Designing a minibinder against an IS200-like transposase domain

The site on this target, a bacterial transposase IS200-like domain-containing protein, mixes aromatic and aliphatic side chains with hydroxyl groups, histidines and positive charges. A binder has to cover the nonpolar surface while leaving the polar groups with suitable partners. All structures and outcomes described here are computed predictions, and none has been tested experimentally.

Target sequence: MPSVRISKELASGIYYLTFTVRNWYYIFDRHNRFQILADSLKYCQKNKGVKIYAYVFMINHLHLIASGYDMIGFVRDFKRHTSKEMQNNIIATELGVLRLFDLGNGKYEFWSRTNMPKMIESEEYIIQKINYVHANPVRRQYVKKPEDWMWSSANPDSDIVIEPLVL

Starting binder, 85 residues: MSLKTYEKYMKVFNKGYKFLEDNDLLSEEFEESTDPRESLQTLAEEYKIAAFDNPENDELIEILDEIEEVMDEMREELIEELEEE

Predicted complex (target, then binder):
Amino acid sequence: MPSVRISKELASGIYYLTFTVRNWYYIFDRHNRFQILADSLKYCQKNKGVKIYAYVFMINHLHLIASGYDMIGFVRDFKRHTSKEMQNNIIATELGVLRLFDLGNGKYEFWSRTNMPKMIESEEYIIQKINYVHANPVRRQYVKKPEDWMWSSANPDSDIVIEPLVL
Amino acid sequence: MSLKTYEKYMKVFNKGYKFLEDNDLLSEEFEESTDPRESLQTLAEEYKIAAFDNPENDELIEILDEIEEVMDEMREELIEELEEE
């Protein structure tokens, strides 16, 4: 049975996206792995027409509010690229962890298949929705205030270009 | 997985699933898995979407926190099992 993802052929629009590491493994908080995610998003902004309205990187998943002309292609390419970069990084820095992502048939799987993209069809509660994204590190007790998390659009020093959402 | 962790999984999954169902928030595409780790992670994704769409509903966030707590316990057990091999 097909699951609902970004299912339309052009898939333009604004989406709330989550990407979760397989089996909830904690992986991003070491070996410069948060930077791998950031660099991939910047690449997509420059080369794939992706606009980012909010983001947060958690230790084992991320939340993103983004738009573009080909969101199916963005999701596919972001997952493929970051999966490869994470694999290379793990091989170089933490080889013993690689077995957590080995499917046992020579295949490597980094991202969970449970992602459920959500198109944002209205501006209703948009400020609260952005606040929900930014509050995740506080709810997980990484920091006391959203702006204190370095890997978030709530942080004033974030170097990922953030677009305003029109209310 | 230990029996204690499996019981925690069953309790939080049944609570979380019923709450979404009772409030008409369960997506039509929701699919349970026979694997408890996958099933609970799928339910967590439902809750993330529901909380995003209803950011004023504190109960959604509270249940999501409970779900993620059990997911953390499952993760720790899985790592321990793999290290013992």

The binder meets the target mainly through its second and third helices. Each candidate is made from the best design so far, initially the starting binder, and compared with it. All edits are to the binder.

1. L82Y replaces a leucine late in helix 3 that grazes target Tyr25, Arg99 and Leu100. With this edit, binding would probably be unaffected, and it is not kept. The tyrosine rests against target Arg99 and Leu100, with a backbone hydrogen bond to Arg99, but these peripheral contacts apparently add little.

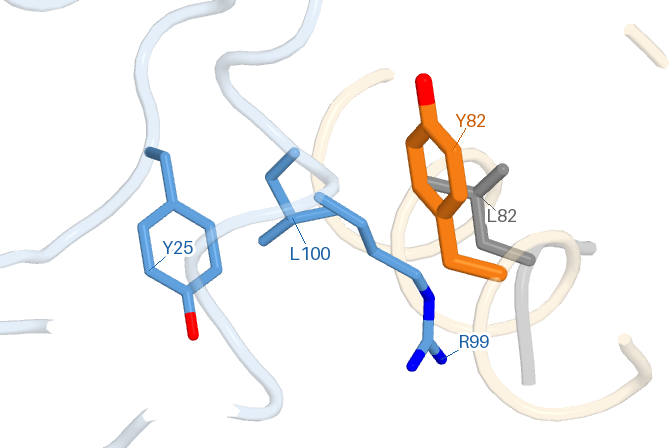
L82Y is shown with the old side chain in gray, the new one in orange, and target Tyr25, Arg99 and Leu100 in blue. These views use one predicted model apiece and draw its polar contacts as dashes; some don't hold up in repeat predictions, and the text doesn't count them.

2. E38G, E68Y and L82F are made together. Binder Glu38 in helix 2 grazes target Thr114, while in helix 3 Glu68 lies against target Trp24 and pairs with Arg140, and binder Leu82 makes only light contacts. Compared with the best design so far, this candidate shows a large loss of predicted affinity and is dropped. It cannot be placed reliably on the target, so its contacts are unknown and no single edit can be blamed.

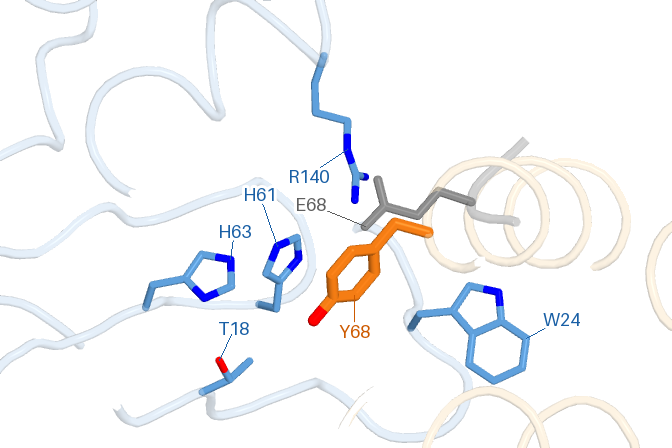
E68Y is shown with target Thr18, Trp24, His61, His63 and Arg140.

3. R37K, E38K and A51G alter helix 2, where Arg37 and Glu38 brush target Asn23 and Thr114, respectively, and binder Ala51 rests on target Tyr132. When these edits are applied, binding is predicted to go down, so they are discarded. Binder Lys37 meets target Asn23, binder Lys38 has no lasting partner, and the glycine scarcely reaches target Tyr132. Binder Glu45 also loses its hydrogen bond to target Thr18. Glycine may cost both packing and helix stability, although its effect is not isolated.

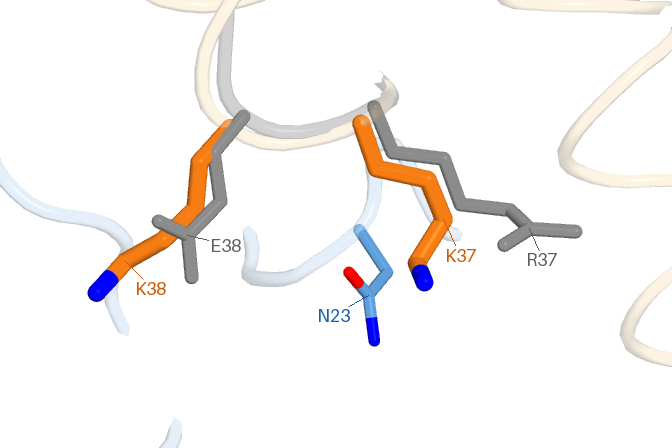
R37K and E38K are shown with target Asn23.

4. E32P changes a loop glutamate that has no persistent contact with the target. In this variant, the modelled interaction is preserved, and the starting design stays in place. The proline also makes no lasting contact, and the loop seems to tolerate its rigidity, although binder Gln41 stops touching target Thr114.

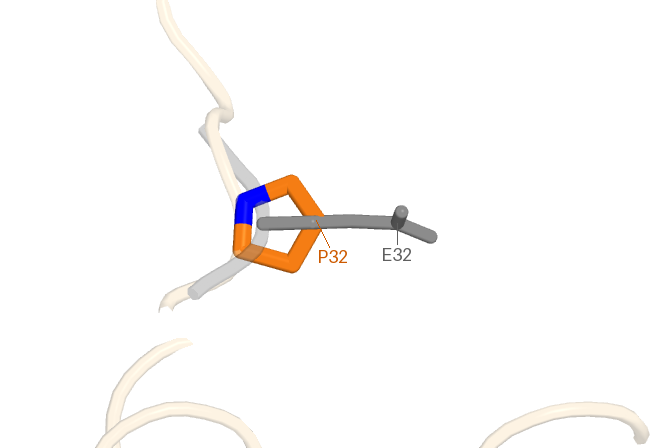
E32P is shown with no target residue close enough to draw.

5. I49L, F52Y and D72E span both contact helices. In helix 2, Ile49 touches target Met116 and Lys118, and binder Phe52 sits among target Tyr16, Ile65, Ile120, Lys129, Tyr132 and Val133. In helix 3, Asp72 hydrogen-bonds to target Trp24 and Tyr26 and pairs with Arg140. The resulting complex is predicted to be much looser, and the edits are dropped. No dependable binding geometry emerges. An added hydroxyl could be costly in the largely nonpolar pocket, but either other edit could also be responsible.

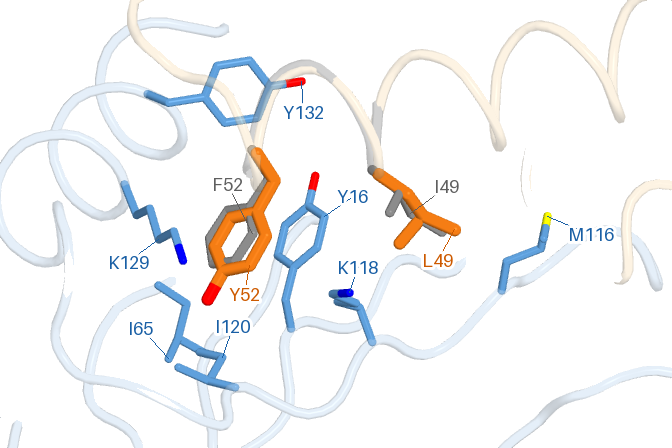
F52Y and I49L are laid onto the earlier design's pose, beside target Tyr16, Ile65, Met116, Lys118, Ile120, Lys129 and Tyr132.

6. I61L moves the branch point of a helix 3 side chain that lies against target Arg139. With this edit, binding would probably be severely compromised, so isoleucine stays. The leucine only skims target Tyr132 and Arg139, and binder Phe52 loses contact with target Val133 while gaining a backbone hydrogen bond to Lys129. The shape of isoleucine may help seat the neighboring interface.

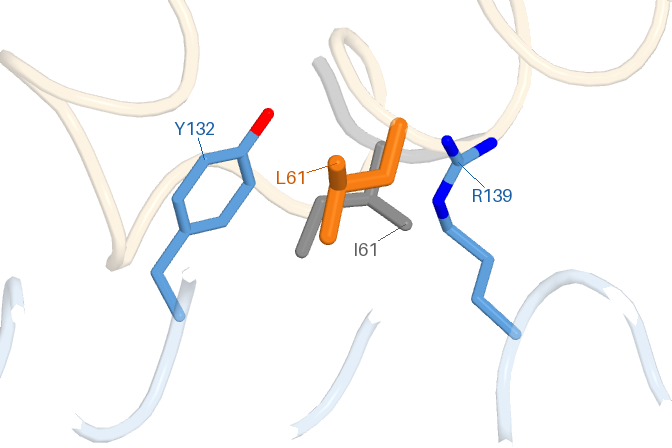
I61L is shown with target Tyr132 and Arg139.

7. A44W replaces a helix 2 alanine that makes no sustained target contact. Relative to the best design so far, the binder carrying it shows a gain in predicted affinity, and A44W is carried forward. The tryptophan lies against target Thr18, Trp24, His61 and Met116, probably filling space that alanine leaves empty. Nearby, binder Glu45 trades hydrogen bonds with target Thr18 and Thr20 for one with Thr114, and binder Lys48 gains bonds to target His63 and Asn136.

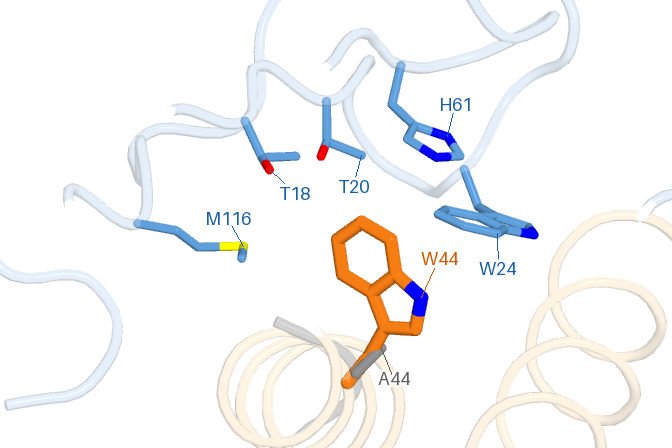
A44W is shown with target Thr18, Thr20, Trp24, His61 and Met116.

8. D72Y replaces the helix 3 aspartate that hydrogen-bonds to target Trp24 and Tyr26 and forms a salt bridge with Arg140. When it is applied, binding is predicted to fall sharply, and the edit is rejected. The tyrosine merely brushes target Trp24 and Tyr26. A bulky neutral ring apparently cannot reproduce the polar network of the compact carboxylate.

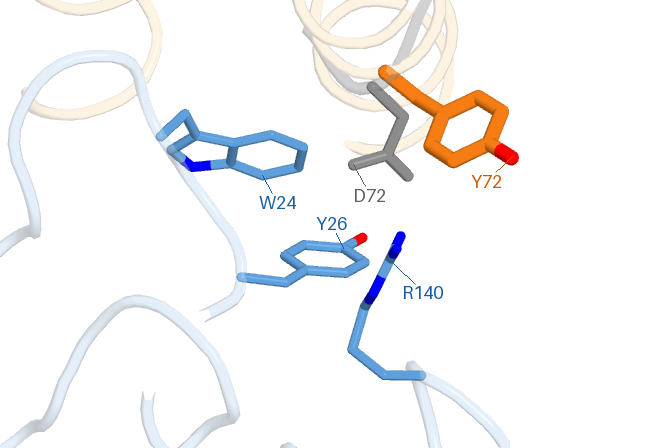
D72Y is shown with target Trp24, Tyr26 and Arg140.

9. L78F enlarges a helix 3 leucine that touches target Asn23 and Tyr25. In this variant, the computed interaction is about as strong as before, so leucine is retained. Of those two target residues, the phenylalanine contacts only Asn23. Packing gains and losses elsewhere may offset each other.

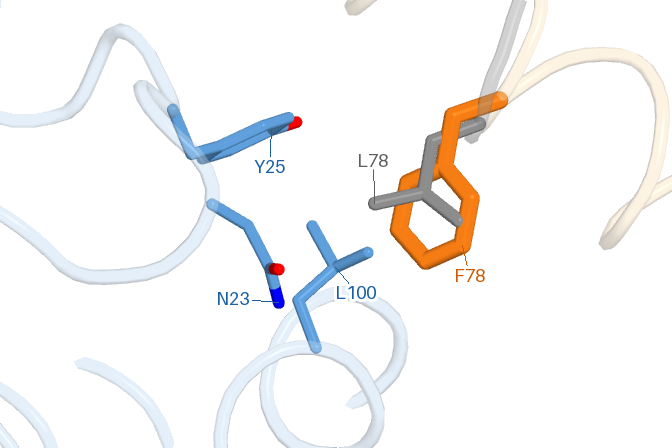
L78F is shown with target Asn23, Tyr25 and Leu100.

10. E68A shortens the helix 3 glutamate that lies against target Trp24 and Arg140 and forms a salt bridge with the latter. The complex is expected to be far looser than with the best design so far, and the edit is discarded. Alanine hardly reaches either target residue, so lost packing, lost charge pairing or both could explain the result.

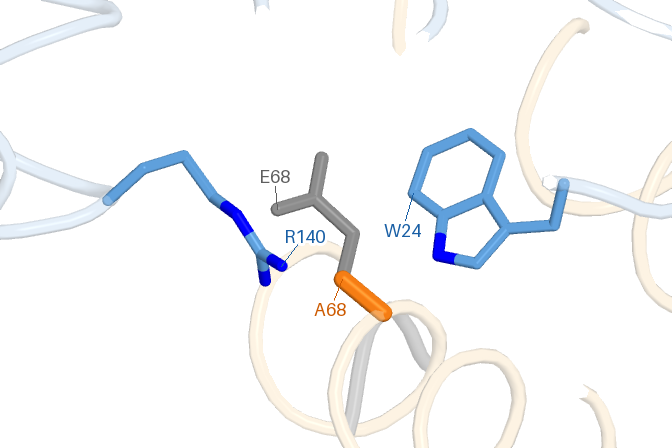
E68A is shown with target Trp24 and Arg140.

11. E45L, K48D and M71L are combined. In helix 2, Glu45 hydrogen-bonds to target Thr114 and touches Met116, while binder Lys48 bonds to target His63 and Asn136 near the like charge of Arg139. In helix 3, Met71 rests on target Trp24. With these edits, predicted binding improves, and all three are carried forward. Binder Leu45 covers target Thr18, Thr114, Asn115 and Met116; binder Asp48 hydrogen-bonds to target Tyr16, Thr18 and Tyr132; and binder Leu71 stays on target Trp24. Broader packing, a carboxylate matched to hydroxyl groups and relief of charge repulsion may all contribute, but their shares cannot be separated.

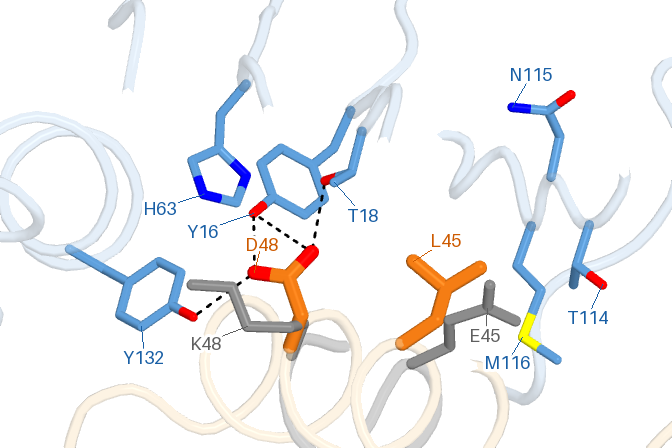
K48D and E45L are shown with target Tyr16, Thr18, His63, Thr114, Asn115, Met116 and Tyr132.

12. E68Y is made alone, replacing a glutamate that now touches target Trp24 and forms salt bridges with both Arg139 and Arg140. Against the best design so far, this candidate shows essentially no change in predicted affinity and is not adopted. The tyrosine keeps the packing with target Trp24 and Arg140 and hydrogen-bonds to Tyr26, while binder Asp65 takes over from Asp72 in pairing with target Arg140. The contrast with alanine suggests that reach and polar contact can substitute for charge, at least in this version of the binder.

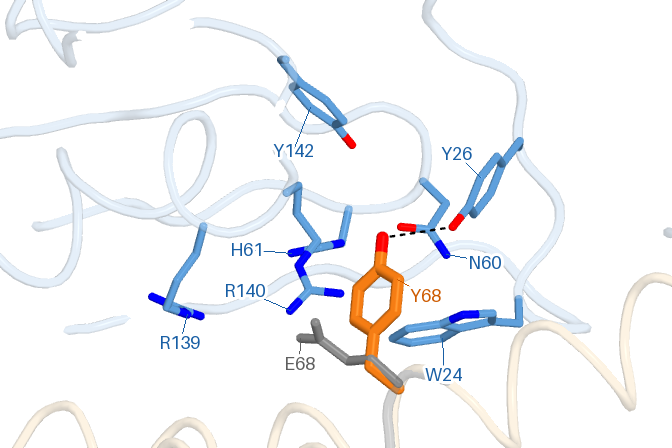
E68Y is shown with target residues including Trp24, Tyr26, Arg139 and Arg140.

13. P55V, E69D and L82I affect a loop and helix 3. Loop residue Pro55 touches target Tyr125, Gln128 and Lys129, binder Glu69 has no stable partner, and binder Leu82 meets target Leu100 and makes a backbone hydrogen bond to Arg99. When these edits are applied, binding is expected to stay flat, and none is kept. The valine retains the proline's partners, the aspartate grazes target Arg140, and the isoleucine lies on target Arg99 and Leu100, so coverage seems little altered.

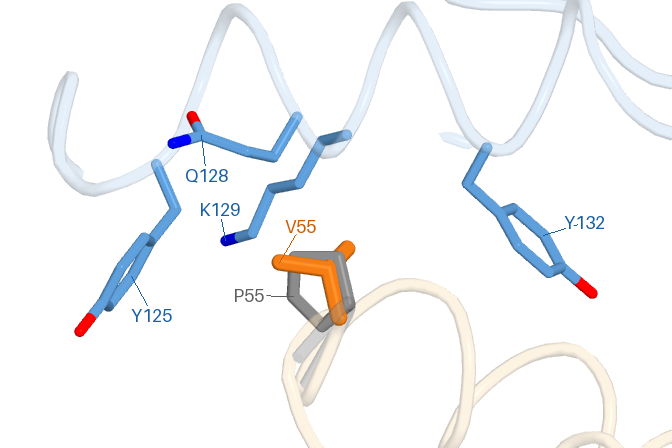
P55V is shown with target Tyr125, Gln128, Lys129 and Tyr132.

14. P55V is next combined with R75M and E85Q. The proline has the contacts just described, Arg75 in helix 3 lies along target Trp24, Tyr25 and Tyr26, and the binder's terminal Glu85 pairs with target Arg99. In this variant, the modelled interaction is maintained, and the best design so far stands. Valine and methionine keep their predecessors' partners, while glutamine loses the salt bridge. Position 75 thus appears to supply packing more than charge, and the terminal pairing seems dispensable.

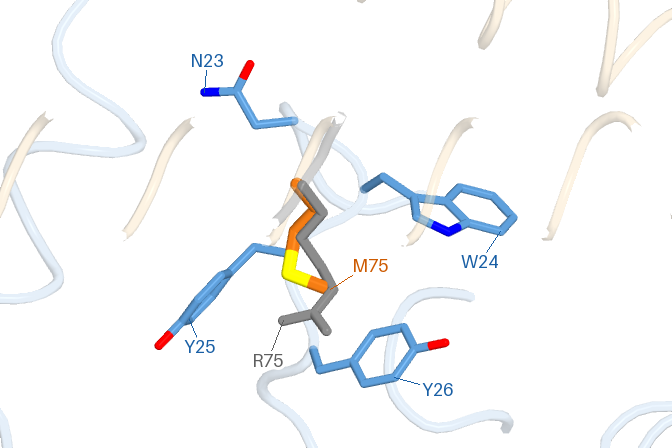
R75M is shown with target Asn23, Trp24, Tyr25 and Tyr26.

15. E46H, A51V and F52D alter helix 2, where Glu46 touches target Met116, binder Ala51 touches target Tyr132, and binder Phe52 fills the largely nonpolar pocket. The complex bearing them is predicted to be much looser, and they are dropped. Histidine and valine keep the old partners. The aspartate forms a salt bridge with target Lys129 but no longer reaches Ile65, Ile120 or Val133. Exchanging a pocket-filling ring for a charge is the likeliest cause, although that edit is not tested alone.

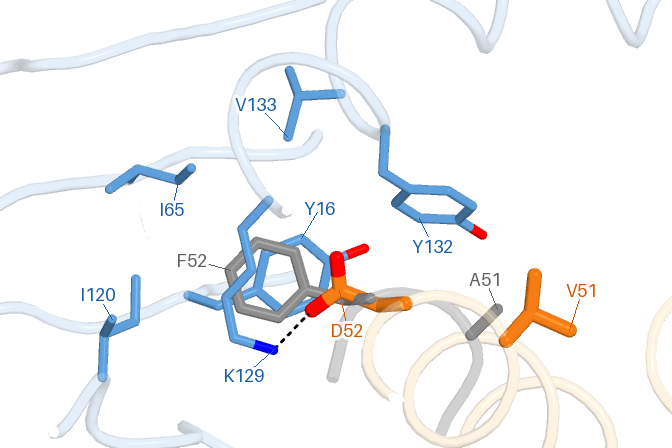
F52D and A51V are shown with target Tyr16, Ile65, Ile120, Lys129, Tyr132 and Val133.

16. E46R, D65A and E85Q remove acidic groups from the binder. Glu46 rests on target Met116, Asp65 in helix 3 pairs with target Arg139, and terminal Glu85 pairs with target Arg99. With these edits, binding would probably be unchanged, and they are not retained. The new arginine still touches target Met116, while both salt bridges disappear. Competition from water may limit the value of those pairings.

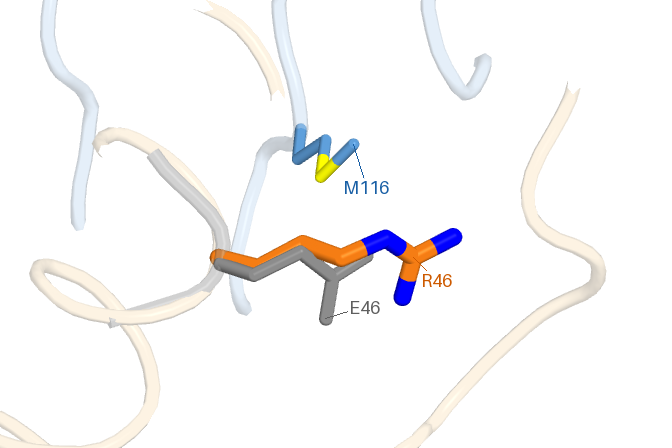
E46R is shown with target Met116.

17. E28R reverses the charge of a loop residue with no regular target contact. Compared with the best design so far, the binder carrying it shows about the same computed affinity, and the edit is left out. The arginine hydrogen-bonds to the backbone of target Pro2 and touches Met116. The contacts alone do not explain why this brings no benefit.

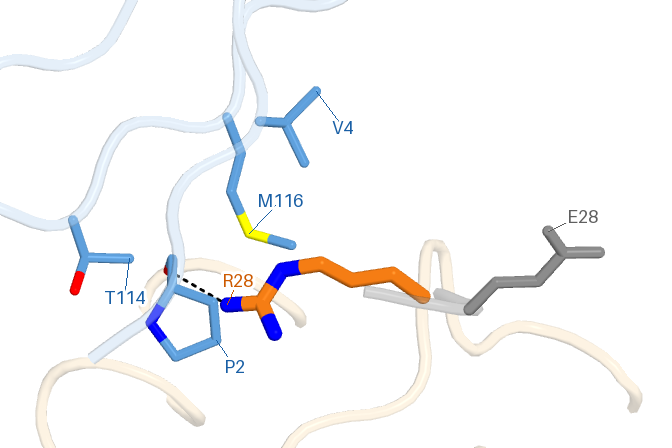
E28R is shown with target Pro2, Val4, Thr114 and Met116.

The best design overall is candidate 11, which carries A44W, E45L, K48D and M71L and is predicted to bind far better than the starting binder.

Final sequence: MSLKTYEKYMKVFNKGYKFLEDNDLLSEEFEESTDPRESLQTLWLEYDIAAFDNPENDELIEILDEIEEVLDEMREELIEELEEE

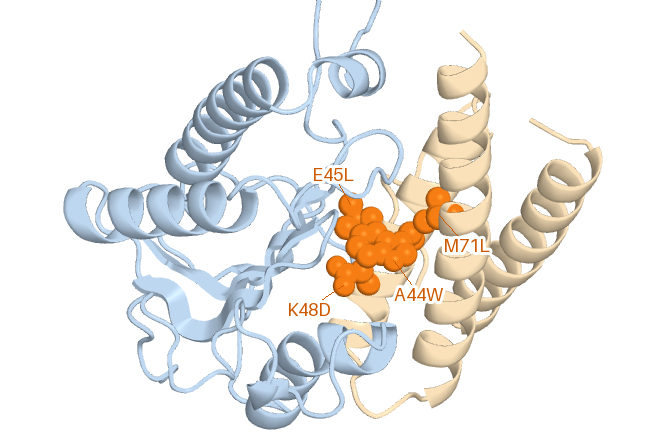
The final complex is shown with the target in pale blue, the binder in pale orange, and the side chains that differ from the start as orange spheres.

On binder helix 2, the predictions favor tryptophan at position 44, against target Thr18, Trp24, His61 and His63, and phenylalanine at 52, in the pocket lined by target Ile65, Ile120 and Val133. They also favor, as a set, leucine at 45 over target Thr114 to Met116, aspartate at 48 among the hydroxyls of target Tyr16, Thr18 and Tyr132, and leucine at 71 on the next helix.

Elsewhere on helix 3, they favor isoleucine at 61, aspartate at 72 for its polar links to target Trp24, Tyr26 and Arg140, and a side chain at 68 long enough to lie against target Trp24 and Arg140. Glutamate serves there, as does tyrosine in the final design. The predictions argue against leucine at 61, alanine at 68 and tyrosine at 72 and, less directly because other edits accompany them, against glycine at 51 or added polarity at 52. The loop positions tested and the end of helix 3 tolerate change, but extra contacts there bring no predicted gain.